Interviewer: What surface does this minibinder cover? The target is a head-tail adaptor protein.

Its sequence is: MNKSSITTMNQLNNPARFNKLVHYEELKEYQNDDGHWIEGWKKSDLGTTYAQIRNIRGNEFIMAGAAQAKISARINTRYRKDVEEKYYELGEKLRLNYKGRIFEIEYLNNLEEKNIEHEFIVNEVR

The starting binder, 63 residues long, is: SPKRRRLARELFAMMVETIRKMIRALEEGKGVESEAFQELFRRFMRLLFRFQYNQKKLAEEAQ

Here is the predicted structure of the unmutated complex.
Amino acid sequence: MNKSSITTMNQLNNPARFNKLVHYEELKEYQNDDGHWIEGWKKSDLGTTYAQIRNIRGNEFIMAGAAQAKISARINTRYRKDVEEKYYELGEKLRLNYKGRIFEIEYLNNLEEKNIEHEFIVNEVR
Amino acid sequence: SPKRRRLARELFAMMVETIRKMIRALEEGKGVESEAFQELFRRFMRLLFRFQYNQKKLAEEAQ
Repeated sequence: MNKSSITTMNQLNNPARFNKLVHYEELKEYQNDDGHWIEGWKKSDLGTTYAQIRNIRGNEFIMAGAAQAKISARINTRYRKDVEEKYYELGEKLRLNYKGRIFEIEYLNNLEEKNIEHEFIVNEVR
Repeated sequence: SPKRRRLARELFAMMVETIRKMIRALEEGKGVESEAFQELFRRFMRLLFRFQYNQKKLAEEAQ
């Protein structure tokens, strides 16, 4: 058995790979200091999750098809039903934040439809 | 639920508007490979997936 193949398999399935703390944000209406109603990004009641962040390079960019567009990373997390439901409810009004880096969600994938792991296909803004 | 039905109607309306924008882009001479058209197509696909998910949830509520 090839040790390189075993190491790669273990890295792909290793739950410790979810080692970056991200939080969810929602676009909400609120009153500013002048009493006017405006829209702004606020922390979501979904809270935080541990994630794996993988920058998209080369070949993944090509596979996106619309990647001439702006797909910059894959963010993988444990499956959470509440996150899934909120994403399909809010769409573009839900985003991920890692240490101030903002990621817009292009697509949410329930890997193999197994309810075990989510993969966010994201574009980093700024 | 009434809120989920409202969301489904809103998603459908946004899908129709996005299709109209795609048609306008083609009428303006922008091809399907243009960034403007491709961005609209991706938006339409995201709306479609959200609509389908919410329709599935509405069907589950009826049971």

Designer: It covers a target helix rich in glutamate and tyrosine, a nearby strand and part of an alanine-rich stretch, mostly using its own second helix. Every structure and outcome here is computed, and none is measured.

Interviewer: The first round is R50Y. What happens?

Designer: The binder's Arg50 hydrogen-bonds to the backbone of target Tyr88 and Glu89 and rests against Tyr88 and Gly91. With tyrosine, predicted binding is greatly reduced. No reliable pose emerges, probably because a rigid ring cannot reproduce arginine's bonds to the end of that helix.

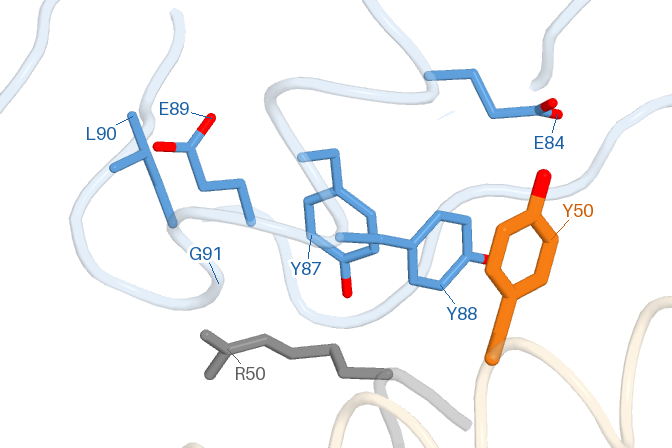
R50Y near target Tyr88, Glu89 and Gly91, with the old side chain gray, the new one orange and target residues blue. These views use one predicted model apiece and draw its polar contacts as dashes; the description keeps to bonds found in a majority of the models.

Interviewer: And Y53K?

Designer: Binder Tyr53 lies against target Glu84, Glu85 and Tyr88. The modelled interaction gets much weaker, and the binder's placement becomes uncertain. Lysine might seem suited to glutamates, but this patch appears to prefer a broad ring.

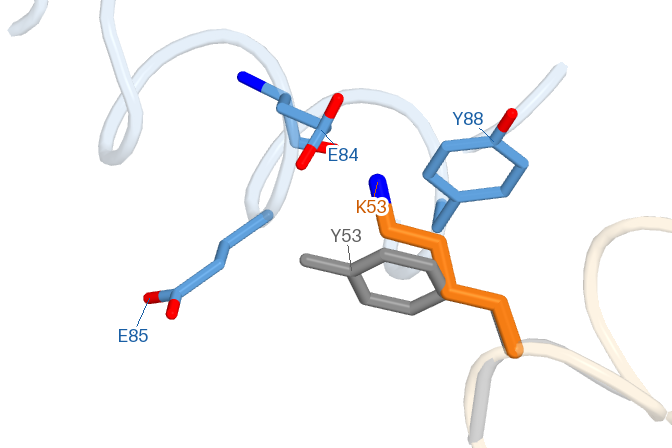
Y53K laid onto the earlier pose, beside target Glu84, Glu85 and Tyr88.

Interviewer: What about F49W?

Designer: Binder Phe49 touches target Tyr107. Predicted binding is essentially unchanged, so phenylalanine stays. Tryptophan meets the same tyrosine, and its extra bulk seems to add nothing.

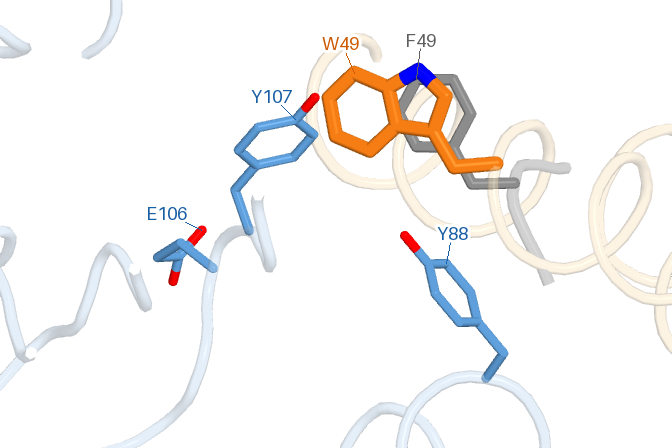
F49W with target Tyr88, Glu106 and Tyr107.

Interviewer: How does E35D fare?

Designer: Binder Glu35 has no lasting contact with the target. The modelled interaction stays about level, and the starting design remains the incumbent. Aspartate makes no steady contact either; binder Arg42 gains a hydrogen bond to the target's Gln68 backbone, without evident benefit.

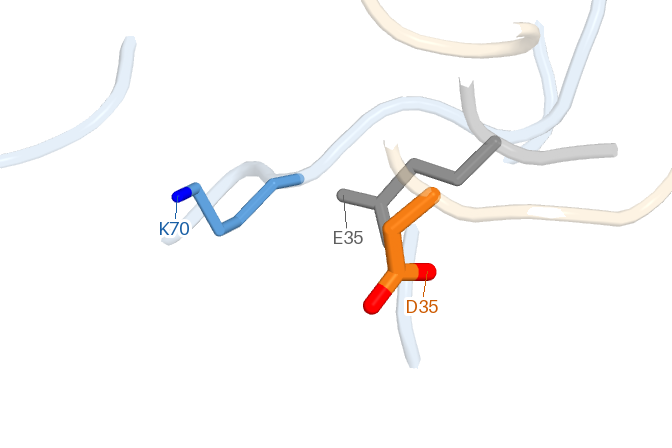
E35D with target Lys70.

Interviewer: What does K57G do?

Designer: Binder Lys57 sits near target Lys81, another positive charge. Predicted binding is improved, and this variant becomes the incumbent. Glycine has no steady partner on the target, so the gain plausibly comes from removing repulsion.

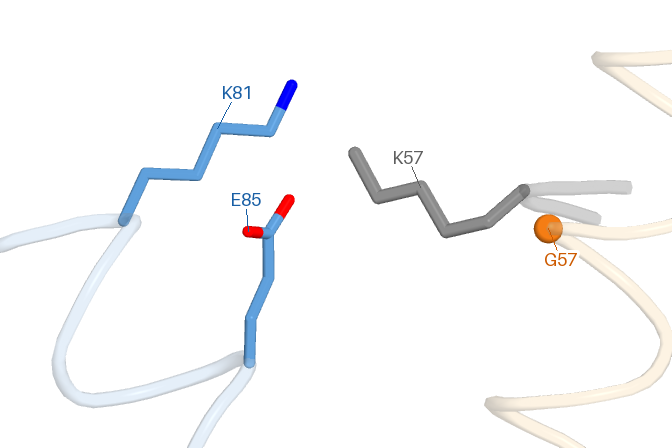
K57G with target Lys81 and Glu85.

Interviewer: And R42N?

Designer: In the incumbent, Arg42 bonds to the backbone of target Gln68 and touches Gln68 and Ala69. The modelled interaction gets stronger, so the swap is kept. Asn42 nestles against target Ala67 and hydrogen-bonds to Tyr107, while binder Arg46 gains contact with Tyr107 and loses its salt bridge to target Glu92. A short polar side chain may fit this spot more closely.

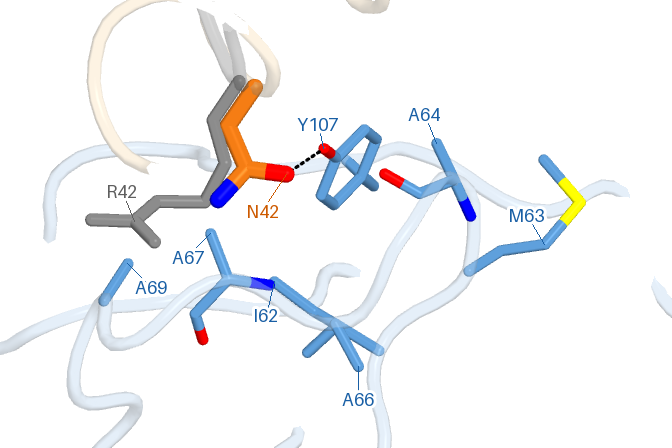
R42N among target Ala67, Ala69 and Tyr107.

Interviewer: What comes of F41I/R50Y?

Designer: Binder Phe41 has no steady target contact, while Arg50 still holds the backbone of target Tyr88 and Glu89. Predicted binding falls sharply, with no dependable pose. R50Y did the same alone, so it could account for this, leaving the effect of isoleucine unknown.

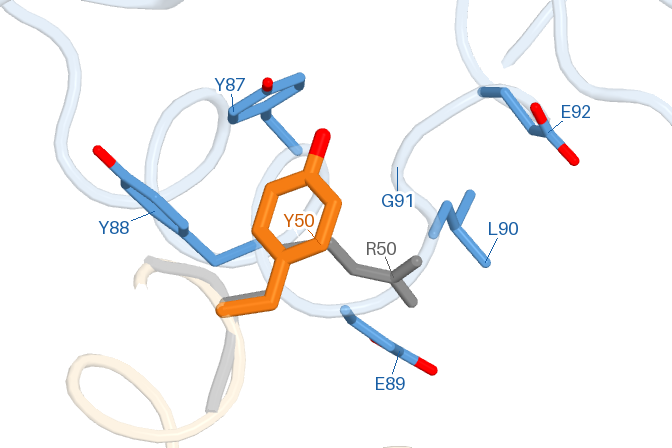
R50Y laid onto the earlier pose, near target Tyr88, Glu89 and Gly91.

Interviewer: How about N42I?

Designer: Binder Asn42 touches target Ala67 and bonds to Tyr107. The modelled interaction becomes far weaker than the incumbent's. Isoleucine keeps neither contact, and binder Arg46 leaves Tyr107 while gaining a bond to the target's Glu106 backbone. Binder Lys3 also approaches the like-charged target Lys86. Losing the amide probably unsettles the fit.

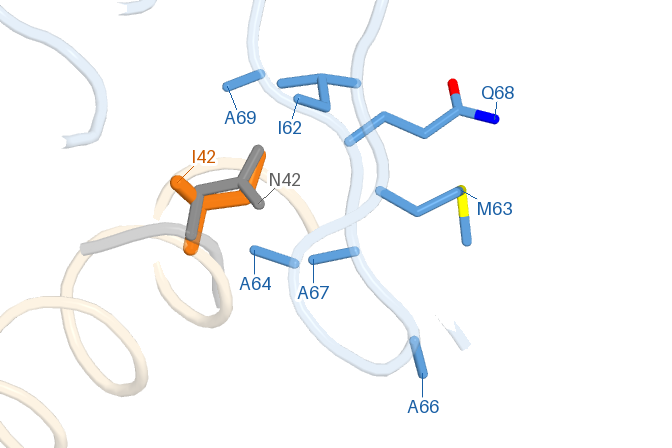
N42I with target Ala67, Gln68 and Ala69.

Interviewer: What happens with A36E/F41L?

Designer: Neither Ala36 nor Phe41 of the binder steadily touches the target. Predicted binding is improved, and both swaps enter the incumbent. Glu36 makes no lasting contact, but Leu41 settles against target Ala66 and Ala67. Binder Gln38 now bonds to the target's Gln68 backbone, and Asn42 adds a backbone hydrogen bond with Tyr107. Leucine covering small nonpolar side chains is a plausible reason, though neither swap is tested alone.

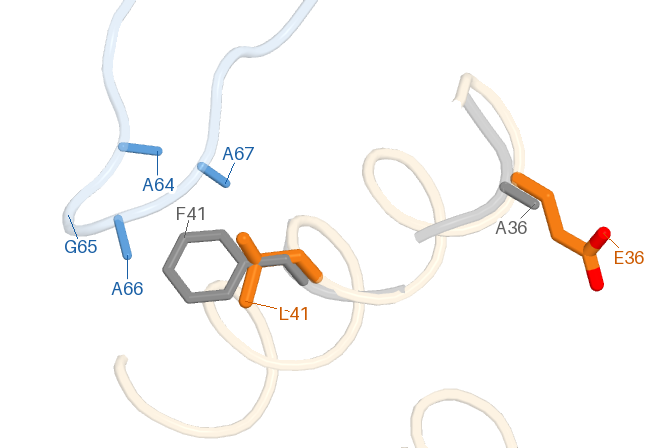
A36E/F41L with target Ala64, Gly65, Ala66 and Ala67.

Interviewer: And M14E/N42R?

Designer: Met14, on the binder's first helix, has no steady target contact. Asn42 by now touches target Ala67 and Ala69 and bonds to Tyr107 and the Gln68 backbone. This pair greatly reduces predicted binding. Arg42 keeps Ala69 and Gln68 but loses the others, and binder Gln38 and Leu41 lose their holds. Arginine may be too long, although Glu14, still without a target partner, could also disturb the binder's fold.

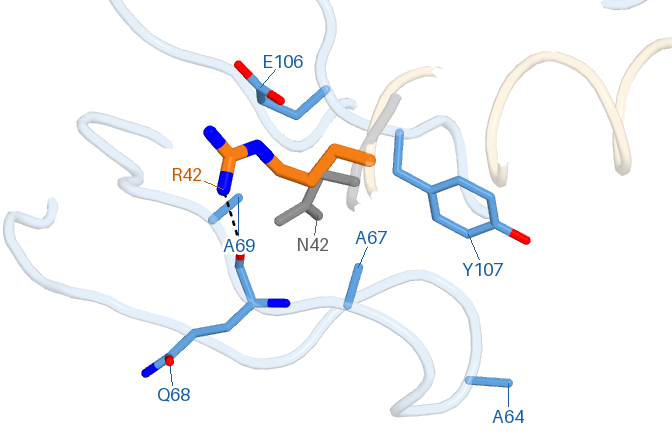
N42R with target Ala67, Gln68, Ala69 and Tyr107.

Interviewer: What about L41D?

Designer: Binder Leu41 covers target Ala66 and Ala67. The modelled interaction gets much weaker. Aspartate only grazes Ala67, binder Met45 shifts from target Ala64 to Ala67, and the Gln38 bond disappears along with Asn42's backbone bond to Tyr107. A charged group is probably a poor match for alanine methyls.

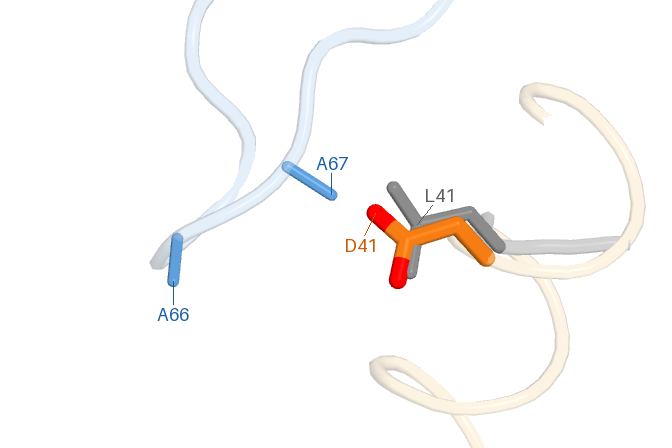
L41D beside target Ala66 and Ala67.

Interviewer: How does R46M turn out?

Designer: Binder Arg46 lies along target Glu106 and Tyr107, forming a salt bridge with the glutamate. Predicted binding drops steeply. Methionine retains only Tyr107, and backbone bonds involving binder Gln38 and Asn42 are lost. The charge pair seems to steady the neighbouring contacts too.

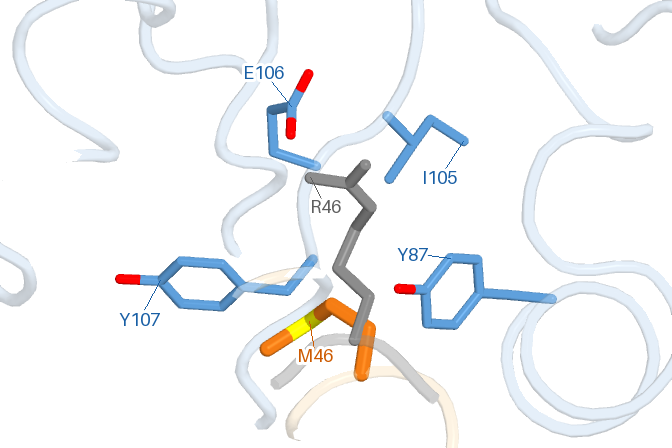
R46M with target Glu106 and Tyr107.

Interviewer: And Y53I?

Designer: Binder Tyr53 now hydrogen-bonds to target Glu84, besides resting on Glu84, Glu85 and Tyr88. Isoleucine leaves the modelled interaction far weaker, with no trustworthy placement. Taken with the lysine result, this suggests that neither hydrophobicity nor positive charge replaces the ring and its hydroxyl.

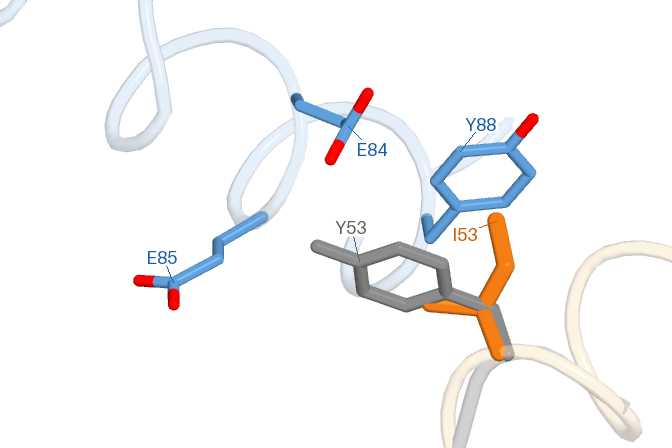
Y53I laid onto the earlier pose, near target Glu84, Glu85 and Tyr88.

Interviewer: What does L41F/R46F do?

Designer: Binder Leu41 contacts target Ala66 and Ala67, and Arg46 engages Glu106 and Tyr107. There is a large reduction in predicted binding. Phe41 finds no steady partner, and Phe46 meets target Tyr87 and Gly91 instead. Binder Gln38 and Asn42 lose contacts, and Lys3 nears target Lys86. Either swap could contribute, since both the alanine packing and the salt bridge are gone.

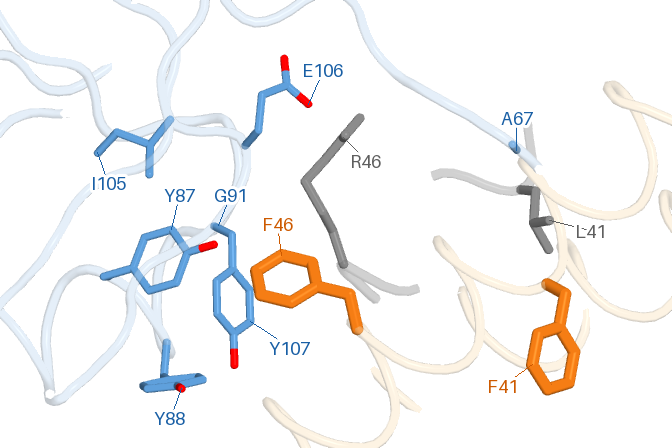
L41F/R46F with target Ala67, Tyr87, Gly91 and Glu106.

Interviewer: How about N42L?

Designer: Binder Asn42 combines packing against target Ala67 and Ala69 with bonds to Gln68 and Tyr107. The modelled interaction weakens greatly. Leucine preserves the packing but makes none of those bonds. Binder Met45 and Phe49 also lose target Ala64, and Arg46 loses Tyr107. Similar size is apparently insufficient without hydrogen bonding.

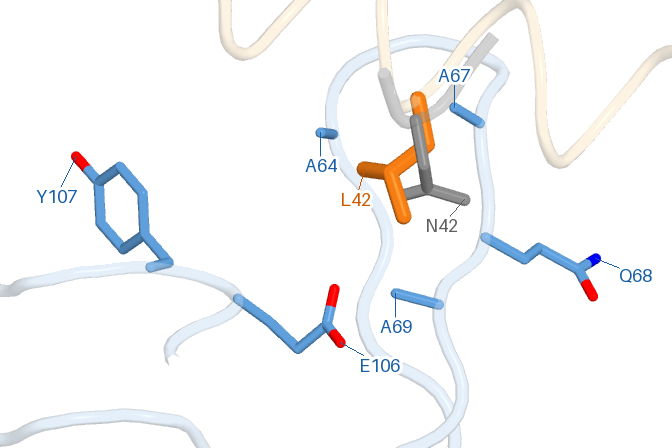
N42L among target Ala67, Gln68, Ala69 and Tyr107.

Interviewer: And N42D/Y53S?

Designer: Binder Asn42 links the target's alanine-rich stretch to Tyr107, while Tyr53 covers Glu84, Glu85 and Tyr88. Predicted binding is much reduced, and no clear pose remains. Aspartate lacks the amide's hydrogen-bond donor and serine lacks the ring; either might be responsible.

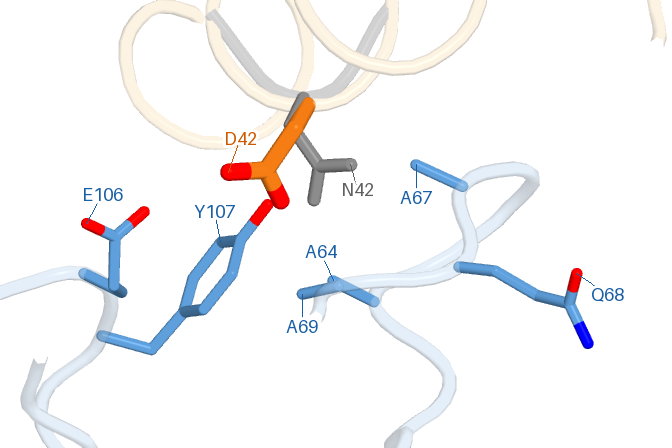
N42D laid onto the earlier pose, near target Gln68, Glu106 and Tyr107.

Interviewer: Which design comes out best overall?

Designer: The one carrying A36E/F41L/R42N/K57G. Its predicted binding is greatly improved over the start, and its interface is modelled with confidence.

Its sequence is: SPKRRRLARELFAMMVETIRKMIRALEEGKGVESEEFQELLNRFMRLLFRFQYNQKGLAEEAQ

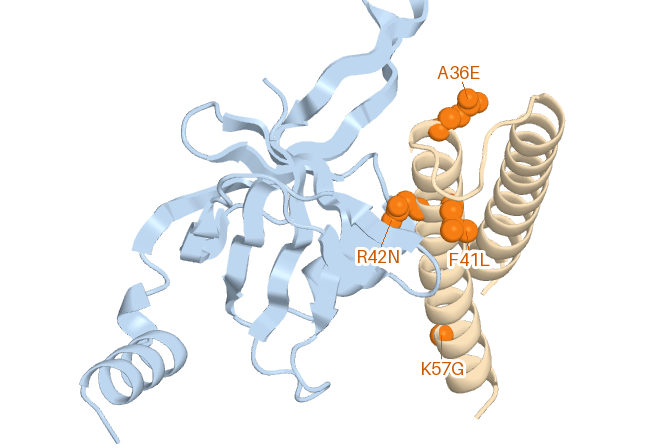
The final complex, with the target pale blue, the binder pale orange and side chains that differ from the start as orange spheres.

Interviewer: So what does this target want from a binder?

Designer: The predictions favor a helix that joins several patches. Against the target helix, they favor Arg50 for backbone hydrogen bonds and Tyr53 for broad packing. At the strand, they favor Arg46 paired with target Glu106, and an aromatic residue at binder position 49, where phenylalanine and tryptophan do about equally well. Over the alanine-rich stretch, they favor nonpolar Leu41 and the small amide of Asn42, which also reaches target Tyr107. Binder Gln38 and Met45 support that region, while Lys3 and Leu7 meet target Glu89, though no round varies those positions.

The predictions argue against a positive charge at binder position 57 near target Lys81, an acid at 41, and hydrophobic or long side chains at 42. They also disfavor every variant tried that replaces Arg46, Arg50 or Tyr53.